Biochemist: Which surface of the target does this nanobody cover? The target is a carrier domain-containing protein from Ruminiclostridium, possibly just one domain of it.

Target sequence: MSEMVETRLKKVIKENYKASDIADNIRVDETLATFGLNSVEFVKLVVMLENEFGFEFDNEHLDFAKFSTIRDIVDYVESKI

Starting nanobody: EVQLVESGGGLVQPGGSLRLSCAASGRIFSTFLSGWFRQAPGKGRELVASIFSSDGETYYPDSVEGRFTISRDNAKRMVYLQMNSLRAEDTAVYYCAAIIEDASGIRQRYWGQGTQVTVSS

Here is the predicted structure of the unmutated complex.
């Protein structure tokens, strides 16, 4: 289950998100700060994930600070689908 | 408080065009994303257009790409949806939405009340 969501999420990032550092080395257990994701680029990721998985992020999870790692985002998506 | 109000909905013939407007008001600190969603009777709500404030980049699903265009006028706090080549399957309630940080620092998605678009078959 989490591997399936993780794989799809990484693919969404790679295909749709152009920040080269993120696309080149996606390690789900590293902190999001290490990836160089900022609060603005996170909103772009939210929209892409909503489209891919067919759900809407709740308001408290629109804040980048609610997630420490990509894995935390994967876990959140799994809880919503 | 932040409010979004849609206008411009109505009845239109297939192949026709319609322009929706969304006016934002309230104590807005920053806007991250503006978009349009639609919901047909008995179906889930789906995104039809979005525009990112940081760079103006837009996104459209395949179902409307080439027919719908989102735009904004920041000075007027307006977001628009130009809908061309309308089809019966475009019939829905259209909602303006935005991810906004208000003056109190709270980040939320805000929704308008919706405007009906009906394309006669």
């Amino acid at each position: 289950m989490s591997e399936m969501v993780e794989t799809r999420l990484k693919k969404v990032i790679k295909e749709n998100y152009k920040a080269s550092d993120i696309a080149d080395n996606i390690r789900v257990d590293e902190t999001l700060a290490t990836f160089g994701l900022n609060s603005v680029e996170f909103v772009k990721l939210v929209v892409m994930l909503e489209n891919e998985f067919g759900f809407e992020f709740d308001n408290e999870h629109l804040d980048f600070a609610k997630f420490s790692t990509i894995r935390d985002i994967v876990d959140y998506v799994e809880s919503k689908i | 408080e932040v409010q979004l109000v849609e206008s411009g909905g109505g009845l239109v013939q297939p192949g026709g065009s319609l322009r929706l407007s969304c006016a934002a008001s309230g104590r807005i600190f920053s806007t991250f994303l503006s978009g349009w969603f639609r919901q047909a009777p008995g179906k889930g709500r789906e995104l039809v257009a979005s525009i990112f404030s940081s760079d103006g980049e837009t996104y459209y699903p395949d179902s409307v790409e080439g027919r719908f265009t989102i735009s904004r006028d920041n000075a007027k706090r307006m977001v628009y949806l130009q809908m061309n080549s309308l089809r019966a399957e475009d019939t829905a309630v259209y909602y303006c939405a935005a991810i906004i940080e208000d003056a109190s620092g709270i980040r939320q998605r805000y929704w308008g009340q919706g405007t009906q678009v009906t394309v006669s078959s």

Structural biologist: A mostly helical face. Numbering sequentially along each chain, the target presents nonpolar V40, V43, V47 and L62, along with polar S39, N51 and N59 and charged K44, E50 and E56. All structures and binding effects here come from computed models of the complex, not from measurements.

Biochemist: Should I expect the first step, L33I with E57Q and R107H, to leave binding intact or change it?

Structural biologist: Leave it intact, by prediction. In CDR1, I33 rests against target V47 just as leucine does. In CDR2, Q57 loses the salt bridge to target K44. In CDR3, H107 gives up arginine's hydrogen bonds to target S39 and the L62 backbone. The contacts don't explain why those losses cost so little. The starting design remains the template, the best design so far, on which each swap is made.

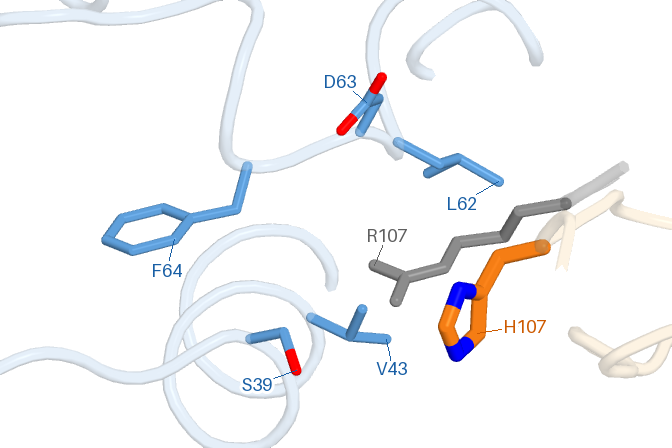
R107H near target S39, V43 and L62, with the old side chain gray, the new one orange and target residues blue. Dashes in these pictures mark polar contacts in a single prediction; the text counts only contacts that most of the models share.

Biochemist: Does R107L represent an improvement in binding?

Structural biologist: Yes, a predicted improvement. Leucine drops the same hydrogen bonds but stays packed against target L62, while binder F32 gains contact with target S39. A nonpolar side chain probably suits this greasy spot better than a charged one. R107L joins the template.

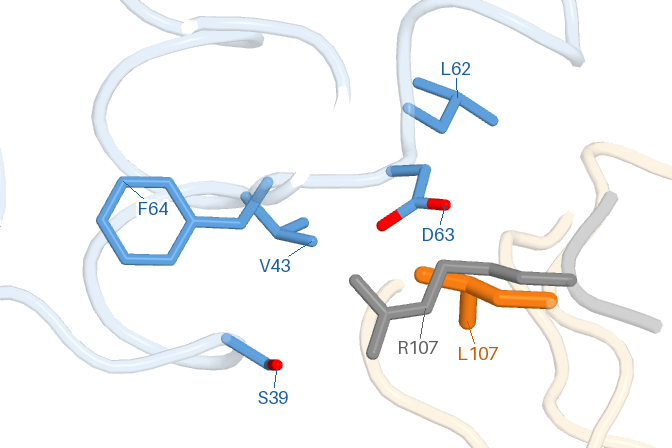
R107L with target S39, V43 and L62.

Biochemist: Is E101Q an upgrade over the template?

Structural biologist: No, the models call it a sideways move. Neither side chain at this CDR3 position holds a steady contact with the target, so the template keeps E101.

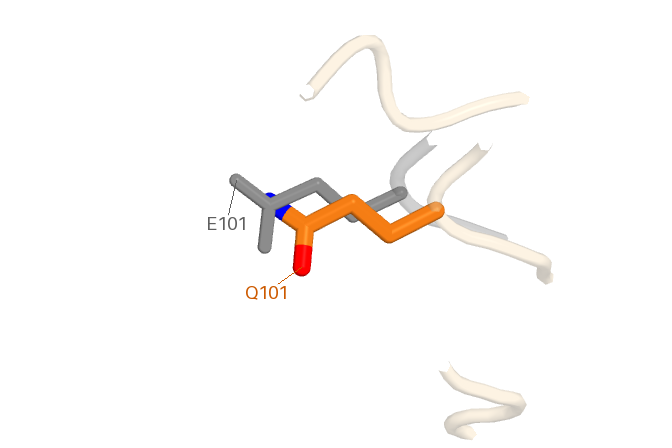
E101Q, with no target residue close enough to draw.

Biochemist: Before I put L33R on the order sheet, does it hurt binding?

Structural biologist: Yes, predicted binding suffers badly. Leucine lies against target V47, whereas the arginine variant cannot be placed with confidence. A long, charged side chain is probably hard to bury against that valine.

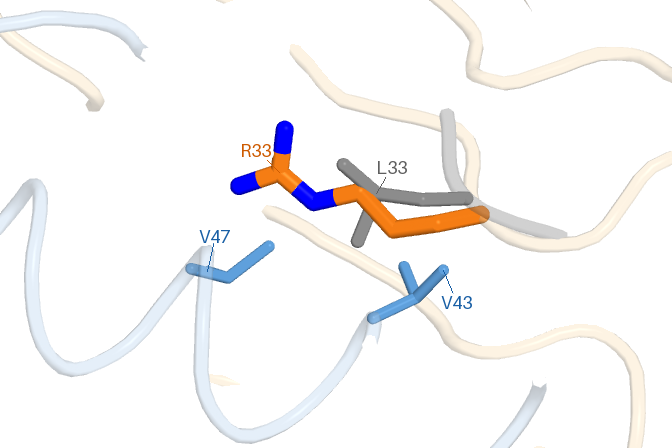
L33R with target V43 and V47.

Biochemist: Is L107V an improvement or a regression?

Structural biologist: Neither; it is predicted to perform on par. The shorter valine loses the packing against target L62 and only grazes target N59, and binder F32 loses target S39. Nonpolar character may matter more here than reach. The template keeps leucine.

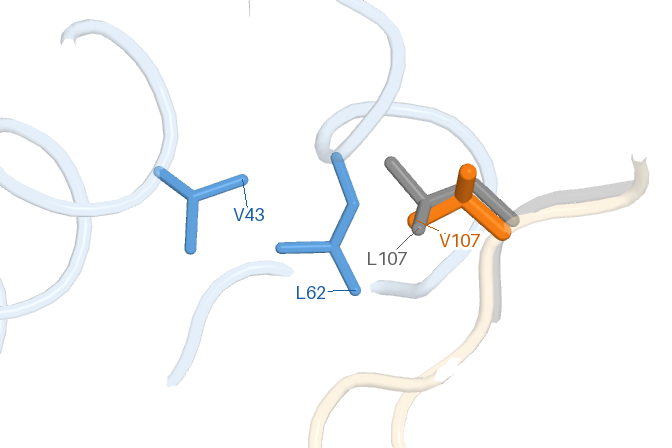
L107V with target V43 and L62.

Biochemist: Should I expect R109S to leave binding intact, or change it?

Structural biologist: Expect a change, much for the worse. In CDR3, R109 forms a salt bridge with target E50 and a backbone hydrogen bond to target N59. With serine, no reliable binding arrangement emerges. Serine still has a backbone to offer, so the missing long, positive side chain is the likely cause.

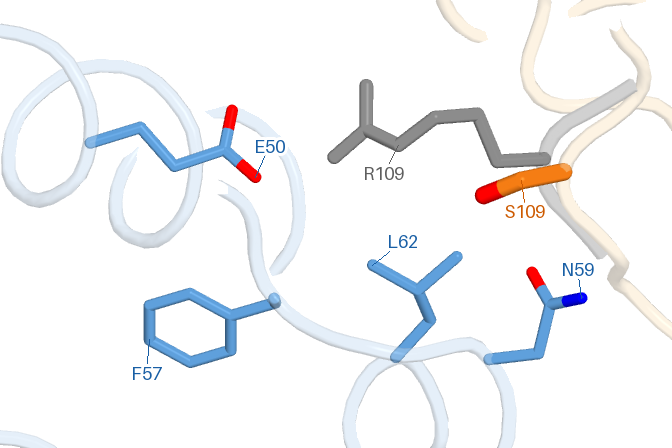
R109S laid onto the template's pose, with target E50, N59 and L62.

Biochemist: Does combining Y59G, I99T and R109I improve binding?

Structural biologist: No, it's a large predicted regression. In the template, Y59 brushes target M48 and N51, I99 leans on target L62, and R109 pairs with target E50. The variant's placement is too uncertain to read contacts from. Losing the arginine could be enough, but this step can't separate the swaps.

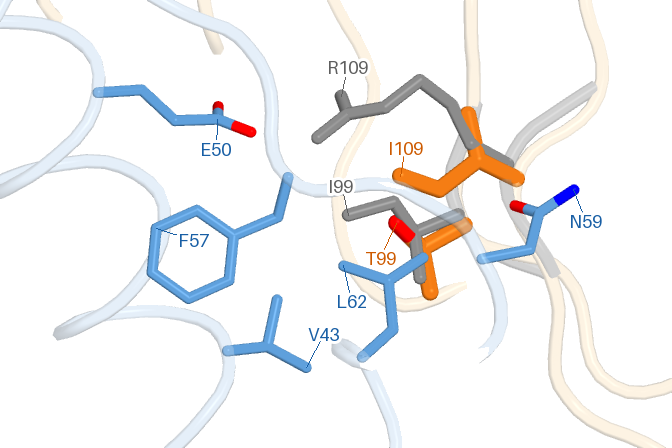
R109I and I99T laid onto the template's pose, with target V43, E50 and L62.

Biochemist: Is E57D an upgrade?

Structural biologist: No, a sideways move in the prediction. Aspartate is shorter but keeps the negative charge and the salt bridge to target K44. E57 stays.

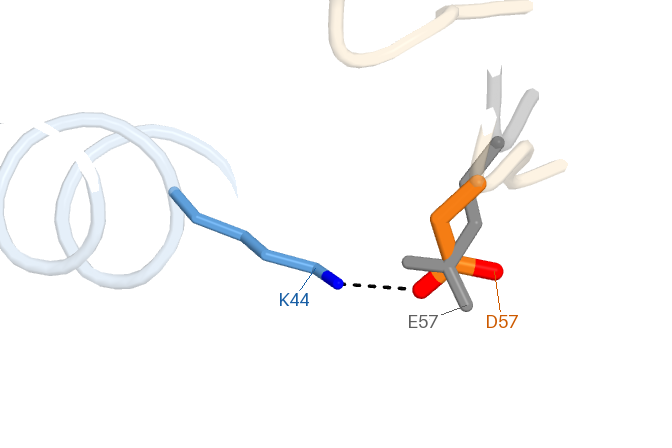
E57D with target K44.

Biochemist: Before I order F32L, L33A and Q108E together, do they hurt binding?

Structural biologist: No, they are predicted to help greatly. In CDR1, L32 keeps target S39 and V43 but lets go of V40, while A33 only skims target V43 and V47. In CDR3, E108 touches target N59 more lightly than glutamine does.

The gains lie elsewhere: binder L47 meets target E50, binder Y59 meets target V47, and binder Y60 makes a backbone hydrogen bond to target N51. Smaller CDR1 side chains may let the nanobody settle closer, though no single swap can take the credit. All three enter the template.

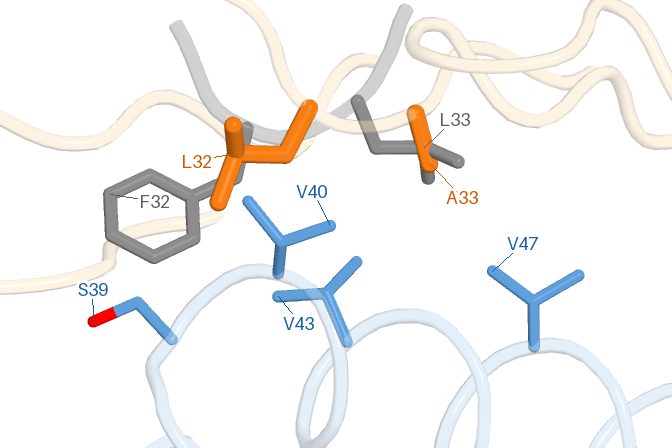
F32L and L33A with target S39, V40, V43 and V47.

Biochemist: Is R109Q an improvement or a regression over that template?

Structural biologist: A large computed regression. Glutamine hydrogen-bonds to target E50, but the salt bridge and the backbone bond to target N59 disappear. Other contacts shift too: binder L47 moves from target E50 to V47 and N51, and binder L32 and F37 lose target S39 and E56, respectively. Polarity apparently can't replace arginine's charge and reach.

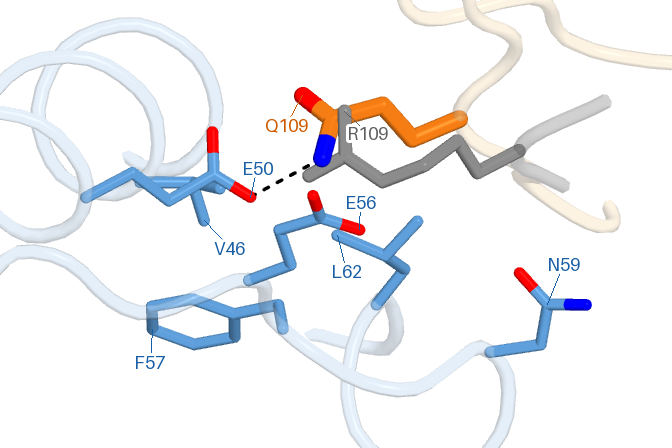
R109Q with target E50, E56 and N59.

Biochemist: Should I expect F52I to change binding?

Structural biologist: Yes, for the better, the models say. In CDR2, phenylalanine covers target V40, V43 and K44, whereas isoleucine sits against K44 and V47. The compact, branched side chain may fit this stretch of helix better, even though binder Y60 loses its bond to target N51. The template takes F52I.

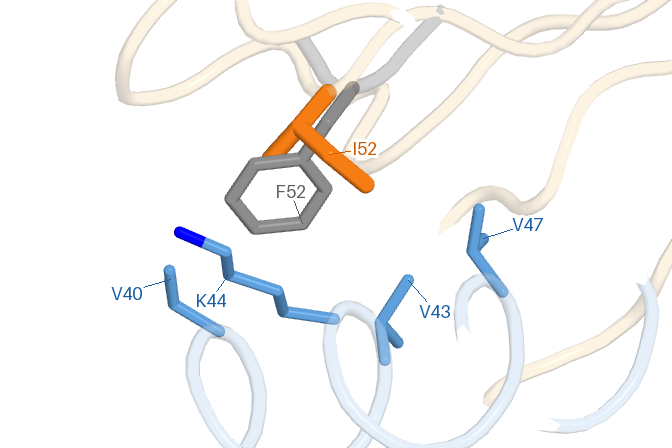
F52I with target V40, V43, K44 and V47.

Biochemist: Does E101Q represent an improvement on this template?

Structural biologist: No; predicted binding is neither better nor worse. Binder E101 now hydrogen-bonds to target S39, but glutamine does too, so the charge seems unnecessary. E101 stays.

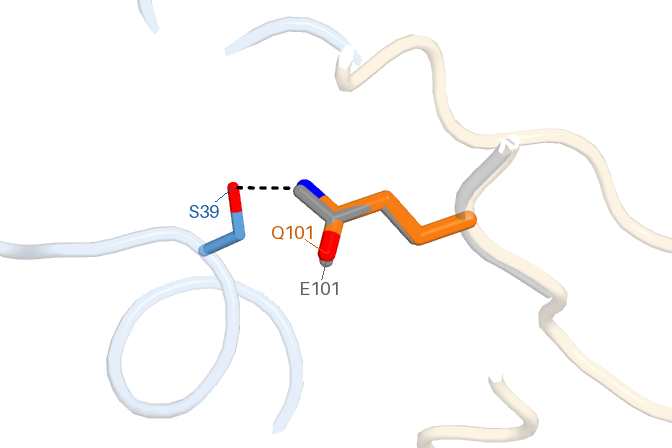
E101Q with target S39.

Biochemist: Is A103R an upgrade?

Structural biologist: No, it's modelled as a sideways move and isn't kept. Neither alanine nor arginine at this CDR3 position steadily engages the target.

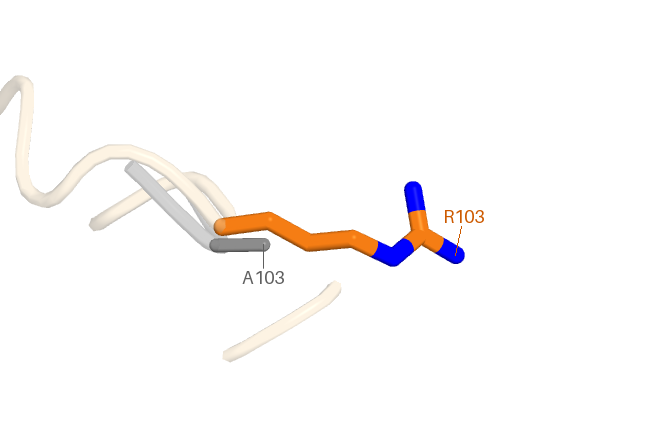
A103R, with no target residue near enough to show.

Biochemist: Before T31I goes on the order sheet, does it hurt binding?

Structural biologist: No, it's predicted to be essentially neutral. This CDR1 position makes no lasting target contact either way, so the added nonpolar surface presumably goes unused. T31 stays.

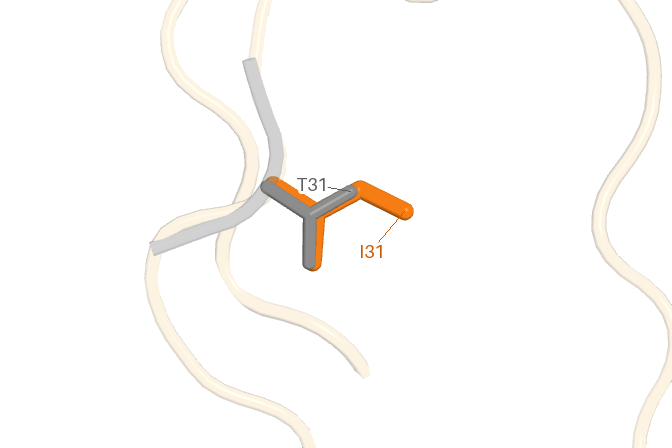
T31I, with no target residue within drawing range.

Biochemist: Is E57S an improvement or a regression?

Structural biologist: Neither; computed binding is on par. Serine trades the salt bridge with target K44 for a glancing contact. Binder D55 also pairs with that lysine, which may soften the loss. The template is unchanged.

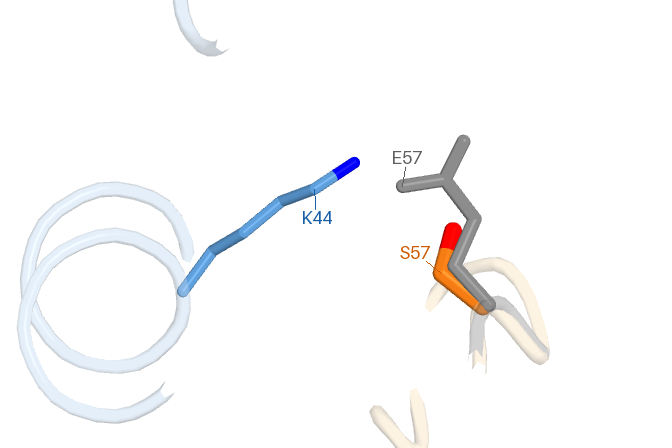
E57S with target K44.

Biochemist: Should I expect E108Y to leave binding intact?

Structural biologist: Yes, intact in the prediction. Glutamate and tyrosine both lie against target N59, and the ring seems to add nothing. E108 stays.

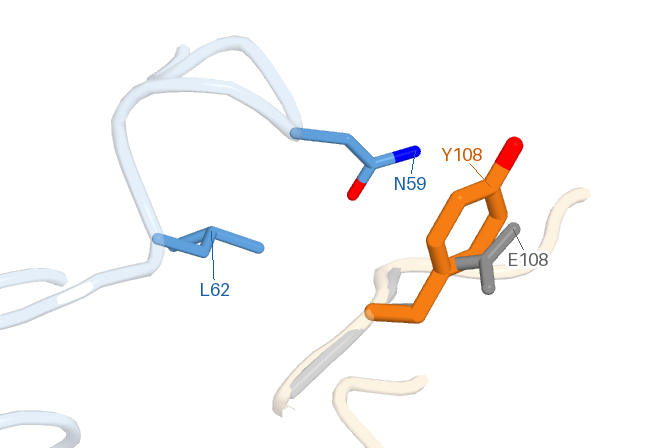
E108Y with target N59 and L62.

Biochemist: Does E57Q alone represent an improvement?

Structural biologist: No; modelled binding is about the same, and the swap isn't kept. Glutamine loses the bridge to target K44 and finds no steady replacement, again suggesting that this charge pair is dispensable.

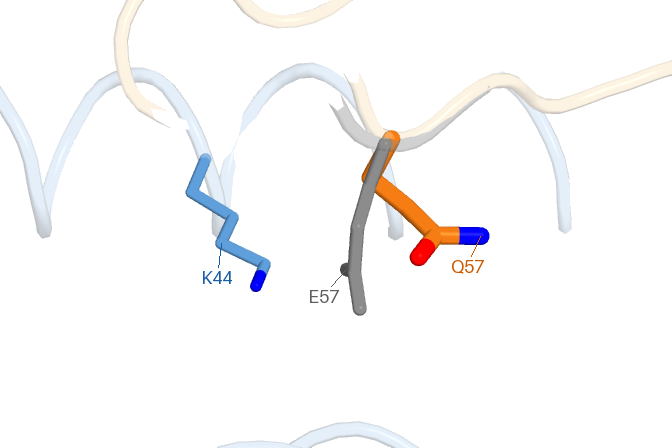
E57Q with target K44.

Biochemist: Which design comes out best overall?

Structural biologist: The one carrying F32L, L33A, F52I, R107L and Q108E. It is predicted to bind far better than the start, with moderate confidence in the modelled interface.

Final sequence: EVQLVESGGGLVQPGGSLRLSCAASGRIFSTLASGWFRQAPGKGRELVASIISSDGETYYPDSVEGRFTISRDNAKRMVYLQMNSLRAEDTAVYYCAAIIEDASGILERYWGQGTQVTVSS

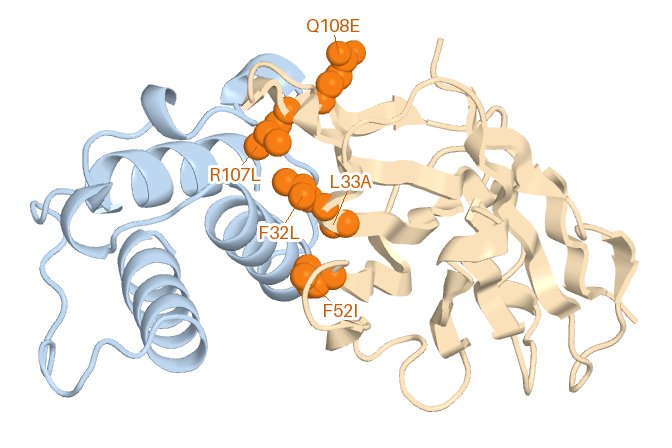
The final complex, with the target pale blue, the binder pale orange and side chains that differ from the start as orange spheres.

Biochemist: So what does this target want from a binder?

Structural biologist: The predictions favor arginine at binder position 109, paired with target E50, and aliphatic side chains over the nonpolar patch. Binder L32 covers target S39 and V43, binder I52 covers target K44 and V47, and binder I99 and L107 share target V43 and L62. Binder position 33 does best as alanine, though that is seen only alongside L32 and E108.

Around this core, binder Y59 and L47 lie near target N51, framework residues F37, R45 and W111 surround target E56, and binder D55 pairs with target K44, but no swap tests any of these alone. Binder positions 31, 57, 101, 103 and 108 tolerate the alternatives tried.

The predictions argue against a bulky, charged residue at binder position 33 and against trading R109 for a shorter, neutral one. Salt bridges deserve judging one at a time: the binder's E57 can go at little predicted cost, while every variant lacking R109 fares far worse.